# Design review: a nanobody against a folate-pathway pyrophosphokinase

The target is bacterial 2-amino-4-hydroxy-6-hydroxymethyldihydropteridine pyrophosphokinase, an enzyme of folate synthesis. Its site consists mostly of loops and strands, with a cluster of acidic side chains.

Target sequence: MKRSGPGRTGATHAPVRAFVALGSNLGQPVATLRTAFEALDRLPDTRVVARSALYRTAPVGVRGQPDFFNAVAALDTALPARALLDALFAIEAQFGRTRAYPQAPRTLDLDLLLYDDGTVTEPGLEIPHPRMHLRAFVLVPLAEIAPAATIPGRGRVADLLPGVRDQTIERLPD

Starting nanobody: DVQLQESGGGLVQAGGSLRLSCAASGSVFSFLSMGWWRQAPGKEREFVARIRRTGSTQLADSVKGRFTISIDSAENTLALQMNRLKPEDTAVYYCFAVSGSDYWGQGTQVTVSS

Modelled complex:
Amino acid sequence: MKRSGPGRTGATHAPVRAFVALGSNLGQPVATLRTAFEALDRLPDTRVVARSALYRTAPVGVRGQPDFFNAVAALDTALPARALLDALFAIEAQFGRTRAYPQAPRTLDLDLLLYDDGTVTEPGLEIPHPRMHLRAFVLVPLAEIAPAATIPGRGRVADLLPGVRDQTIERLPD
Amino acid sequence: DVQLQESGGGLVQAGGSLRLSCAASGSVFSFLSMGWWRQAPGKEREFVARIRRTGSTQLADSVKGRFTISIDSAENTLALQMNRLKPEDTAVYYCFAVSGSDYWGQGTQVTVSS
């Protein structure tokens, strides 16, 4: 063997581009999202190829609640869509295990948004994510890292941004 | 300041259905996630289902294919549709919501008789 020849690790498999939304508003949300990016990068047959900035939004209709923090990651992955989704659930579960009581609700949400240019409708797996086009906290970070992205059946992300303009969102400094 | 109130529990024969609802004092869209946990006598609470702020859902393996979680935006409630109920589904069902803290309802009893 050549110990790490490029042709052996990359030439026989064609990873696909996937996008994952990250969200948190419990505990330490900024640290949680940064740790989650690292966890995504450690998934088997998967690499994080782009990370958006973190974005902050205010909760609607509930006074005294903390802000939400959101981001989007671009992945290159050879995992099938269902396997990737299961891996995302496993990451979320890890963020639940450090809570004060067993099986506490998770402090991190990960959502599979897009997987290649495909369409999937199965129990527990819907791609494109069915509501991603309605949320500035998804579209804004997605447009940052993938300005040419399209959502199958919905069109270009850039063309969808005006429809969420009334949703206040703040980009955090890097 | 968040209040959660469950309704829809009761007694049902095995194979039957129930629909639980959870009313929140604020918008159901203002939480990171909402969902249902349950606790049978002598057991720890266990996860049943949740729905994220993005609208995606997750169900426990023991209820997949039988339970459905949803938000009713017109009623501003979280719902759990429970079909093909089994005696082992007997428990107190708690609504929960996550936003800066964990918020729990008082619970509603579901009893499934054989």
């Amino acid at each position: 063997m050549k110990r790490s020849g490029p042709g052996r690790t990359g030439a026989t498999h064609a990873p696909v581009r996937a996008f994952v939304a990250l969200g948190s508003n419990l505990g330490q949300p900024v640290a949680t999202l940064r740790t989650a990016f690292e966890a995504l990068d450690r998934l088997p047959d998967t690499r994080v190829v782009a990370r958006s900035a973190l974005y902050r939004t205010a909760p609607v209709g509930v006074r005294g609640q903390p802000d939400f923090f959101n981001a989007v990651a671009a992945l290159d992955t050879a995992l099938p869509a269902r396997a990737l989704l299961d891996a995302l659930f496993a990451i979320e579960a890890q963020f639940g295990r450090t809570r004060a009581y067993p099986q506490a609700p998770r402090t991190l949400d990960l959502d599979l948004l897009l997987y290649d240019d495909g369409t999937v409708t199965e129990p527990g797996l819907e791609i494109p994510h069915p509501r991603m086009h309605l949320r500035a906290f998804v579209l804004v970070p997605l447009a940052e890292i993938a300005p040419a992205a399209t959502i199958p059946g919905r069109g270009r992300v850039a063309d969808l941004l005006p429809g969420v303009r009334d949703q206040t969102i703040e980009r955090l400094p890097d | 300041d968040v209040q959660l109130q469950e309704s829809g529990g009761g007694l049902v024969q095995a194979g039957g259905s129930l629909r639980l609802s959870c009313a929140a004092s604020g918008s159901v869209f203002s939480f990171l996630s909402m969902g249902w946990w349950r606790q049978a006598p002598g057991k720890e609470r266990e996860f049943v289902a949740r729905i994220r702020r993005t609208g995606s859902t997750q169900l426990a393996d023991s209820v997949k294919g039988r339970f459905t979680i949803s938000i009713d935006s017109a009623e501003n409630t979280l719902a759990l549709q429970m079909n093909r109920l089994k005696p082992e589904d007997t428990a107190v069902y708690y609504c929960f919501a996550v936003s800066g803290s964990d918020y729990w309802g008082q619970g509603t009893q579901v009893t499934v008789s054989s």

Numbering is sequential along each chain, not by an antibody scheme. All structures and binding effects are computed, not measured. Each trial mutates the template, the best design so far.

## CDR2, CDR3 and the rim of the site

Trial 1 makes G26T and R53K, and predicted binding moves sharply downward from the template. Binder R53 hydrogen-bonds to target T57 and N70 and rests against F68 and F137, while binder G26 is peripheral. Losing arginine is the likelier cause, though the variant cannot be placed reliably.

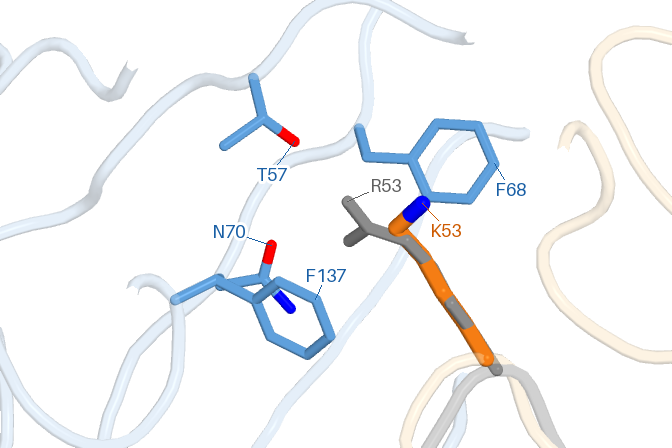
R53K with target T57, F68, N70 and F137, showing the old side chain in gray, the new in orange and target residues in blue. Dashes in these pictures mark polar contacts in a single prediction; the description keeps to bonds found in a majority of the models.

After S99D and G100A in trial 2, the binder is expected to bind more loosely. Binder S99 hydrogen-bonds to target N25 and Q65, and binder G100 pairs backbones with N25. Added charge or bulk may disturb this turn, but its new position is uncertain.

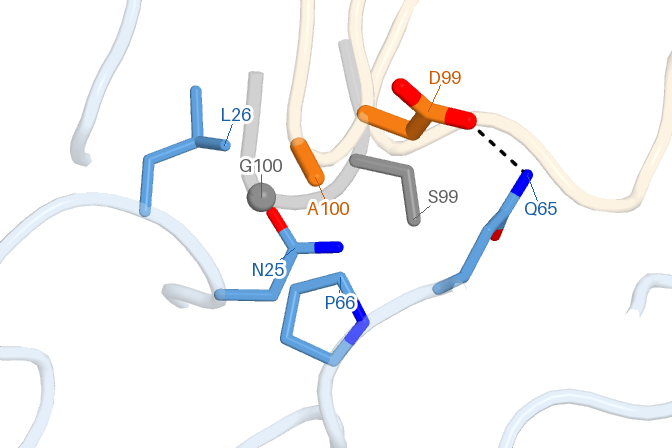
S99D and G100A with target N25, L26, Q65 and P66.

Trial 3 sets G26R, R53K and Y103I against the template, and the predicted advantage goes heavily to the template. No dependable pose emerges. Besides altering R53 again, the binder gives up the tyrosine that hydrogen-bonds to target Q65.

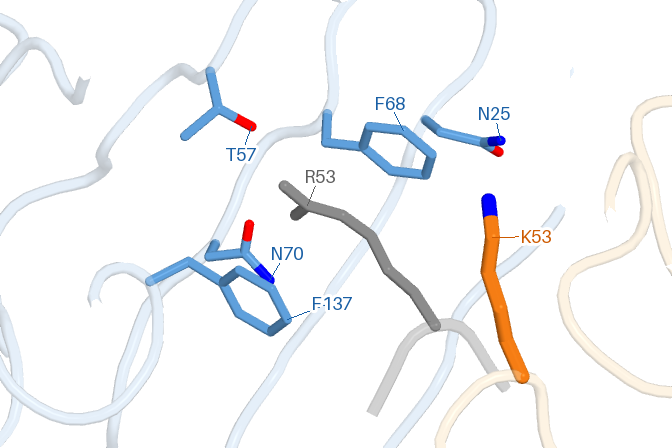
R53K with target N25, T57, F68, N70 and F137.

Trial 4 enters R53L and G100Q, and the computed verdict is a badly impaired binder. Leucine cannot reproduce arginine's hydrogen bonds, and glutamine may crowd the turn beside target N25. Both are inferences, as the complex is unresolved.

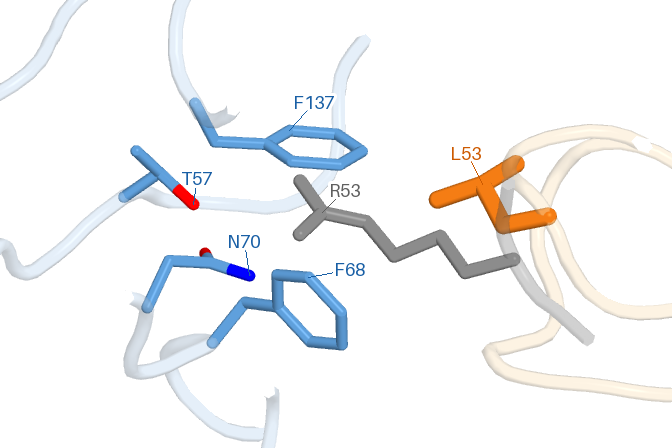
R53L with target T57, F68, N70 and F137.

With R52K, S56F and S99W in trial 5, modelled affinity comes out far behind. In the template, R52 forms salt bridges with target E92 and D109, and binder S56 hydrogen-bonds to target D111. The variant's placement is unclear, but bulky rings may fit poorly where serines make polar contacts.

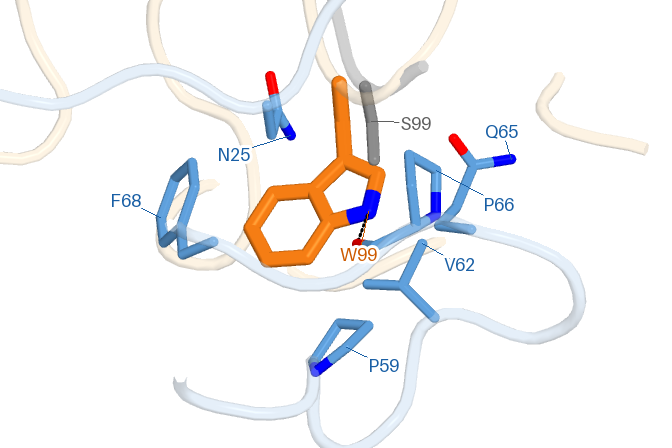
S99W with target N25, P59, V62, Q65, P66 and F68.

## The S24–F68 pocket and the acidic cluster

Bearing L32W, S99T and D102E in trial 6, the binder is predicted to bind more strongly, and becomes the template. Binder W32 keeps leucine's contacts with target S24, F68 and D109, adds G23 and N25, and hydrogen-bonds to the R106 backbone. Binder E102 preserves the salt bridge to target R99 and hydrogen bond to Y101, and now lies against both.

Binder T99 loses serine's hydrogen bonds, and binder R50 its salt bridges. The indole, a broad ring with a hydrogen-bond donor, plausibly outweighs these losses, though its effect is not isolated.

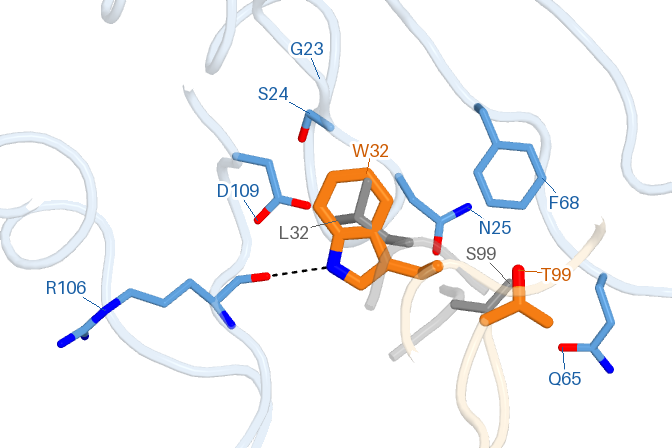
L32W and S99T with target G23, S24, N25, Q65, F68, R106 and D109.

Trial 7 makes R50S, G55W and S56K, and modelled binding moves downward. Binder K56 gains salt bridges to target E92, D109 and D111, and binder W55 meets target R131, L134 and R135. However, the binder loses R50's hydrogen bonds to target Q103 and R52's links to target E92 and L110. The lysine may simply compete with R52.

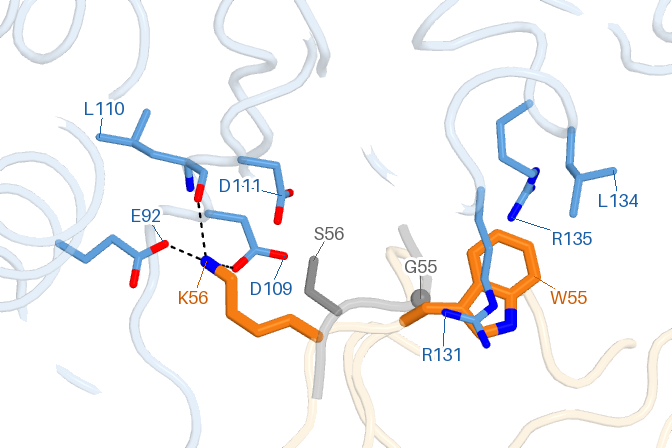
S56K and G55W with target E92, D109, D111, R131, L134 and R135.

After W32Y and E102K in trial 8, the binder is expected to bind far more loosely. There is no trustworthy pose, but the indole is gone, and lysine would put a positive charge beside target R99, where glutamate forms a salt bridge.

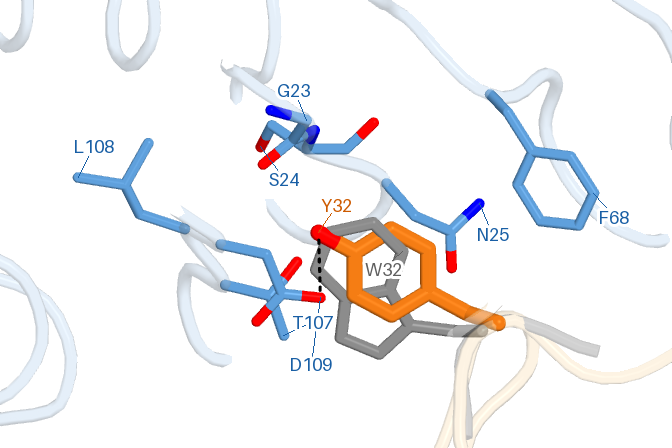
W32Y with target G23, S24, N25, F68 and D109.

Trial 9 sets G26S and S101D against the template, and the predicted advantage goes to the variant, which is carried forward. Binder D101 keeps its backbone hydrogen bond to target Q65 and adds a side-chain bond and packing there. That seems the likelier source of the gain, since binder S26 only grazes target G61 and V62.

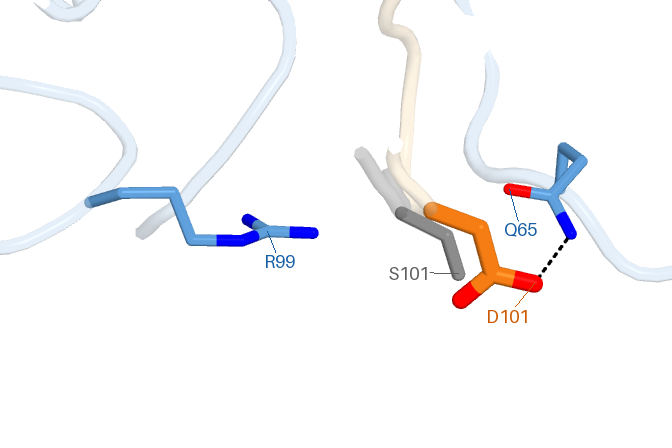
S101D with target Q65 and R99.

Trial 10 enters W32T and T54I, and the computed verdict is a severely impaired binder. Binder T32 offers a hydrogen bond to target N25 in place of tryptophan's broad packing. Binder I54 touches more of the target but cannot hydrogen-bond to its D111 as threonine does. Either loss could matter.

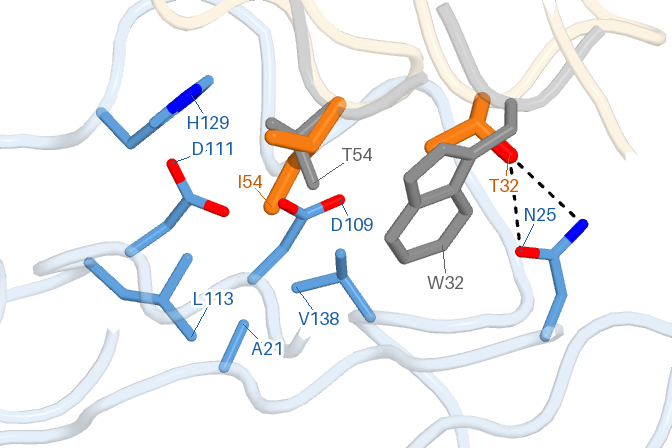
W32T and T54I with target N25, D109, D111, H129 and V138.

With R53N, S56G and E102Y in trial 11, predicted affinity comes out far behind. The mutations remove the arginine reaching target T57 and N70, the hydroxyl bonding to target D111 and H129, and the charge paired with target R99. The model settles on no clear arrangement.

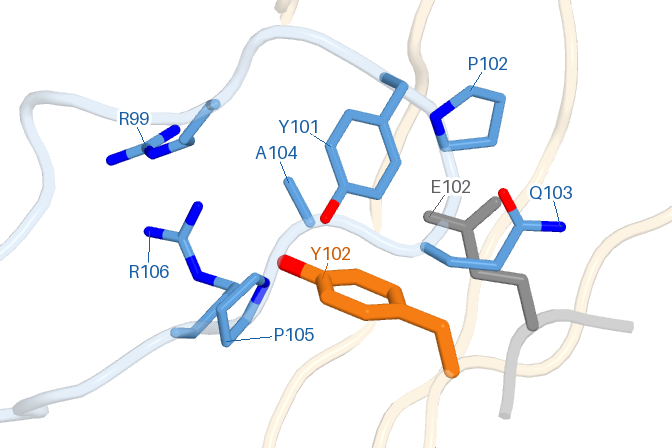
E102Y with target R99, Y101, Q103 and P105.

## CDR1 and the surrounding target loops

Bearing F29S, W32Y and T99S in trial 12, the binder is predicted to bind much less strongly. Binder Y32 keeps tryptophan's packing partners but trades the bond to target R106 for bonds to G23, S24 and D109. Binder S29 loses touch with target R135, and binder D101 loses its side-chain hold on target Q65, although binder S99 bonds there. The new hydrogen bonds apparently do not compensate.

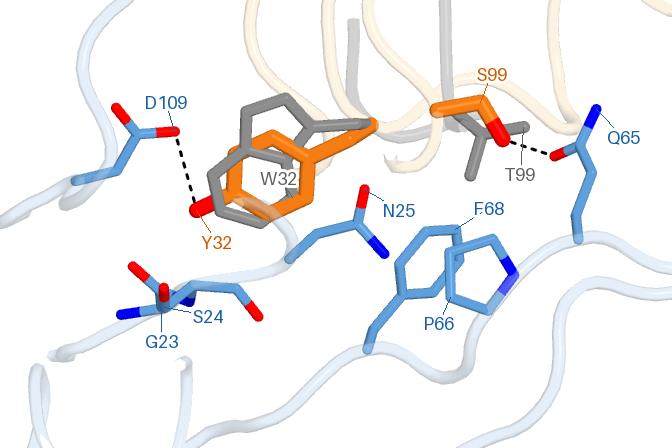
W32Y and T99S with target G23, S24, N25, Q65, F68 and D109.

Trial 13 makes F29R, S30G and S33E, and predicted binding moves upward, giving a new template. Binder R29 loses phenylalanine's contact with target R135, and binder G30 loses serine's hydrogen bond to target V60. Binder E33 settles against target P105, while binder W32 now reaches target L26. These contacts do not clearly explain the gain; the loop may seat W32 better.

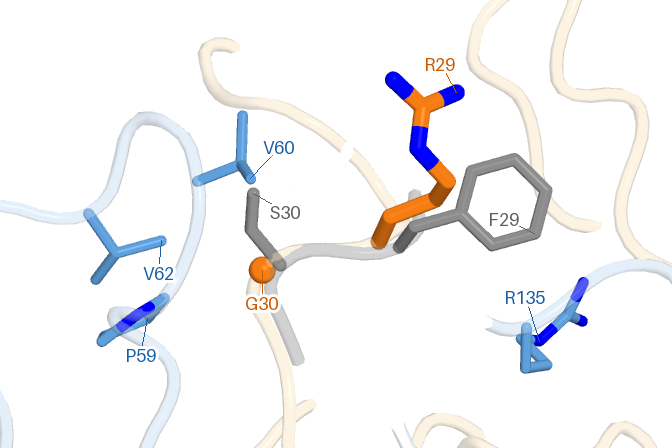
S30G and F29R with target P59, V60, V62 and R135.

After W32H and F96A in trial 14, the binder is expected to bind much more loosely. Binder H32 hydrogen-bonds to target N25 and D109 but covers less of the pocket and misses the R106 backbone. Binder A96 no longer reaches target P105. Both changes probably leave less surface buried.

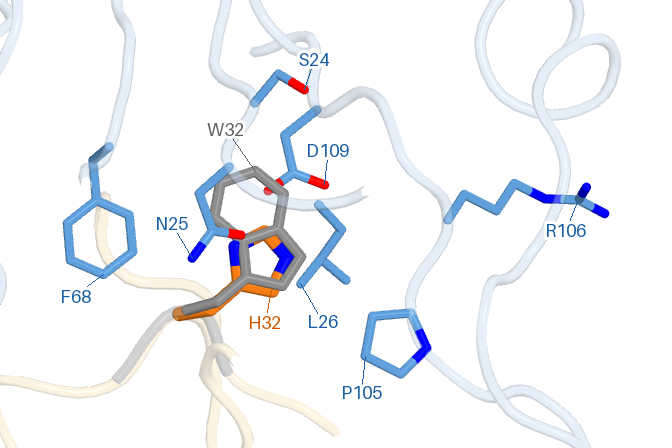
W32H with target S24, N25, F68, P105, R106 and D109.

Trial 15 sets F31Y, W32F and R50L against the template, which holds a wide predicted advantage. Phenylalanine lacks the donor for the target's R106 backbone, and leucine cannot replace arginine's bonds to target Q103. No reliable structure is available to check this reading.

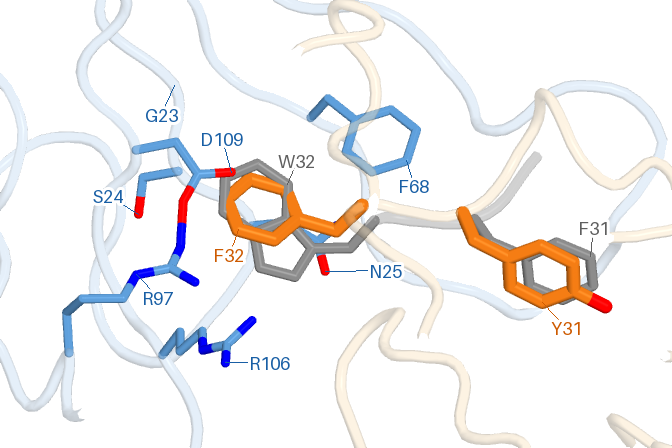
W32F and F31Y with target G23, S24, N25, F68, R106 and D109.

## The surfaces around target V62 and F137

Trial 16 enters F96I, T99Y and G100A, and the computed verdict is a greatly impaired binder. Binder Y99 adds contact with target P59 and F68, and binder A100 with target P66. Yet the binder's I96, F31 and W32 lose target P105, V62 and L26, respectively. A bulkier CDR3 may unseat neighboring contacts.

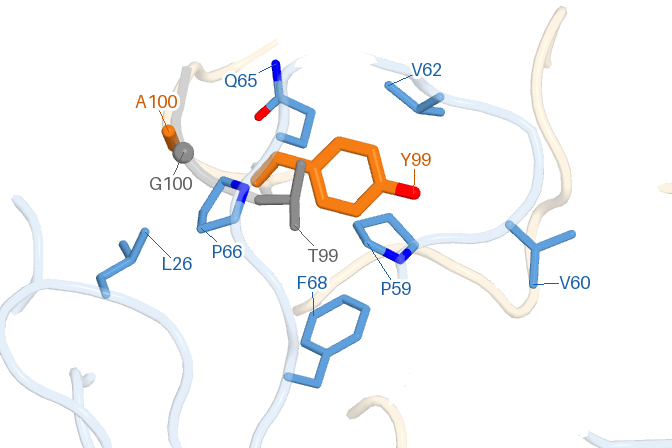
T99Y and G100A with target P59, V62, Q65, P66 and F68.

With F31Y, R53K and Y103F in trial 17, modelled affinity comes out far behind. Binder Y31 still touches target V62. Binder K53 retains contact with target F68 and F137 but loses the bonds to T57 and N70, and binder F103 loses the bond to target Q65. This suggests that charge alone cannot replace arginine's branched set of donors.

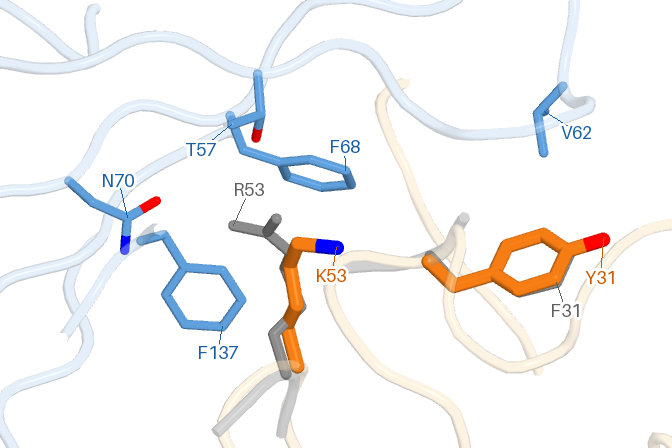
R53K and F31Y with target T57, V62, F68, N70 and F137.

Bearing G30W, W32K and T54W in trial 18, the binder is predicted to bind far less strongly. It gives up the pocket-filling indole and a hydroxyl bonded to target D111. The new rings may also crowd the interface, although their placement is uncertain.

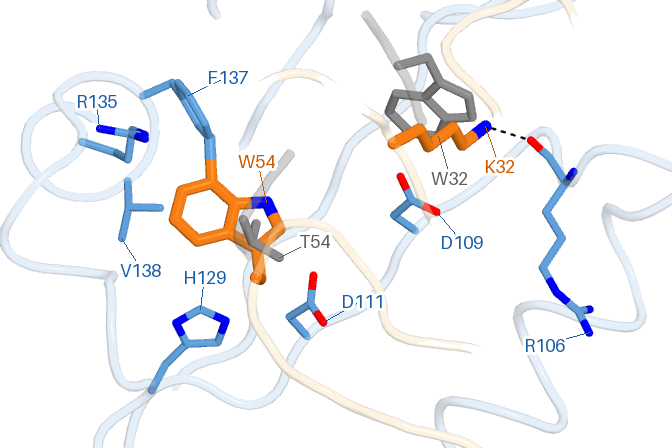
W32K and T54W with target R106, D109, D111, H129 and F137.

## The whole interface

The best design is the trial 13 variant, predicted to bind far better than the start, with a confidently modelled interface. It carries G26S, F29R, S30G, L32W, S33E, S99T, S101D and D102E.

Final sequence: DVQLQESGGGLVQAGGSLRLSCAASSSVRGFWEMGWWRQAPGKEREFVARIRRTGSTQLADSVKGRFTISIDSAENTLALQMNRLKPEDTAVYYCFAVTGDEYWGQGTQVTVSS

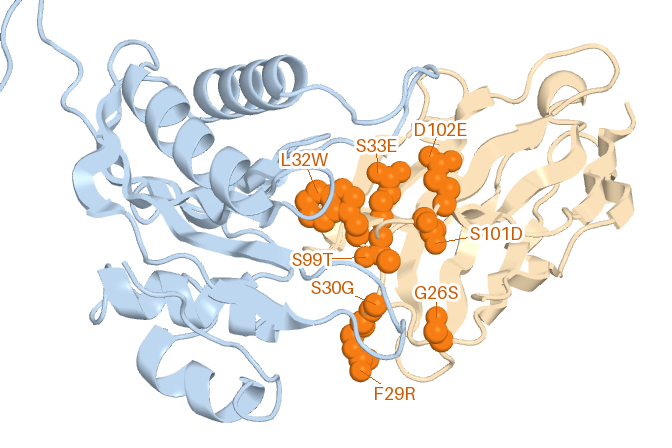
The final complex, with the target pale blue, the binder pale orange and side chains differing from the start as orange spheres.

Because mutations always come in groups, individual preferences are inferred. The predictions favor tryptophan at binder position 32, spanning target G23–L26, F68 and D109 and bonding to the R106 backbone. In CDR2 they favor R53 for target T57 and N70, binder R52 for the acidic cluster, and small hydroxyl side chains at 54 and 56 for target D111. In CDR3 they favor F96 on target P105, and acids at 101 and 102 facing target Q65 and R99.

Binder positions 26, 29, 30 and 33 show some room for change. The predictions disfavor combinations that replace W32 or R53, even conservatively, remove the acid at 102, or add bulk at 54, 56 or 100 or a ring at 99, even when new contacts appear.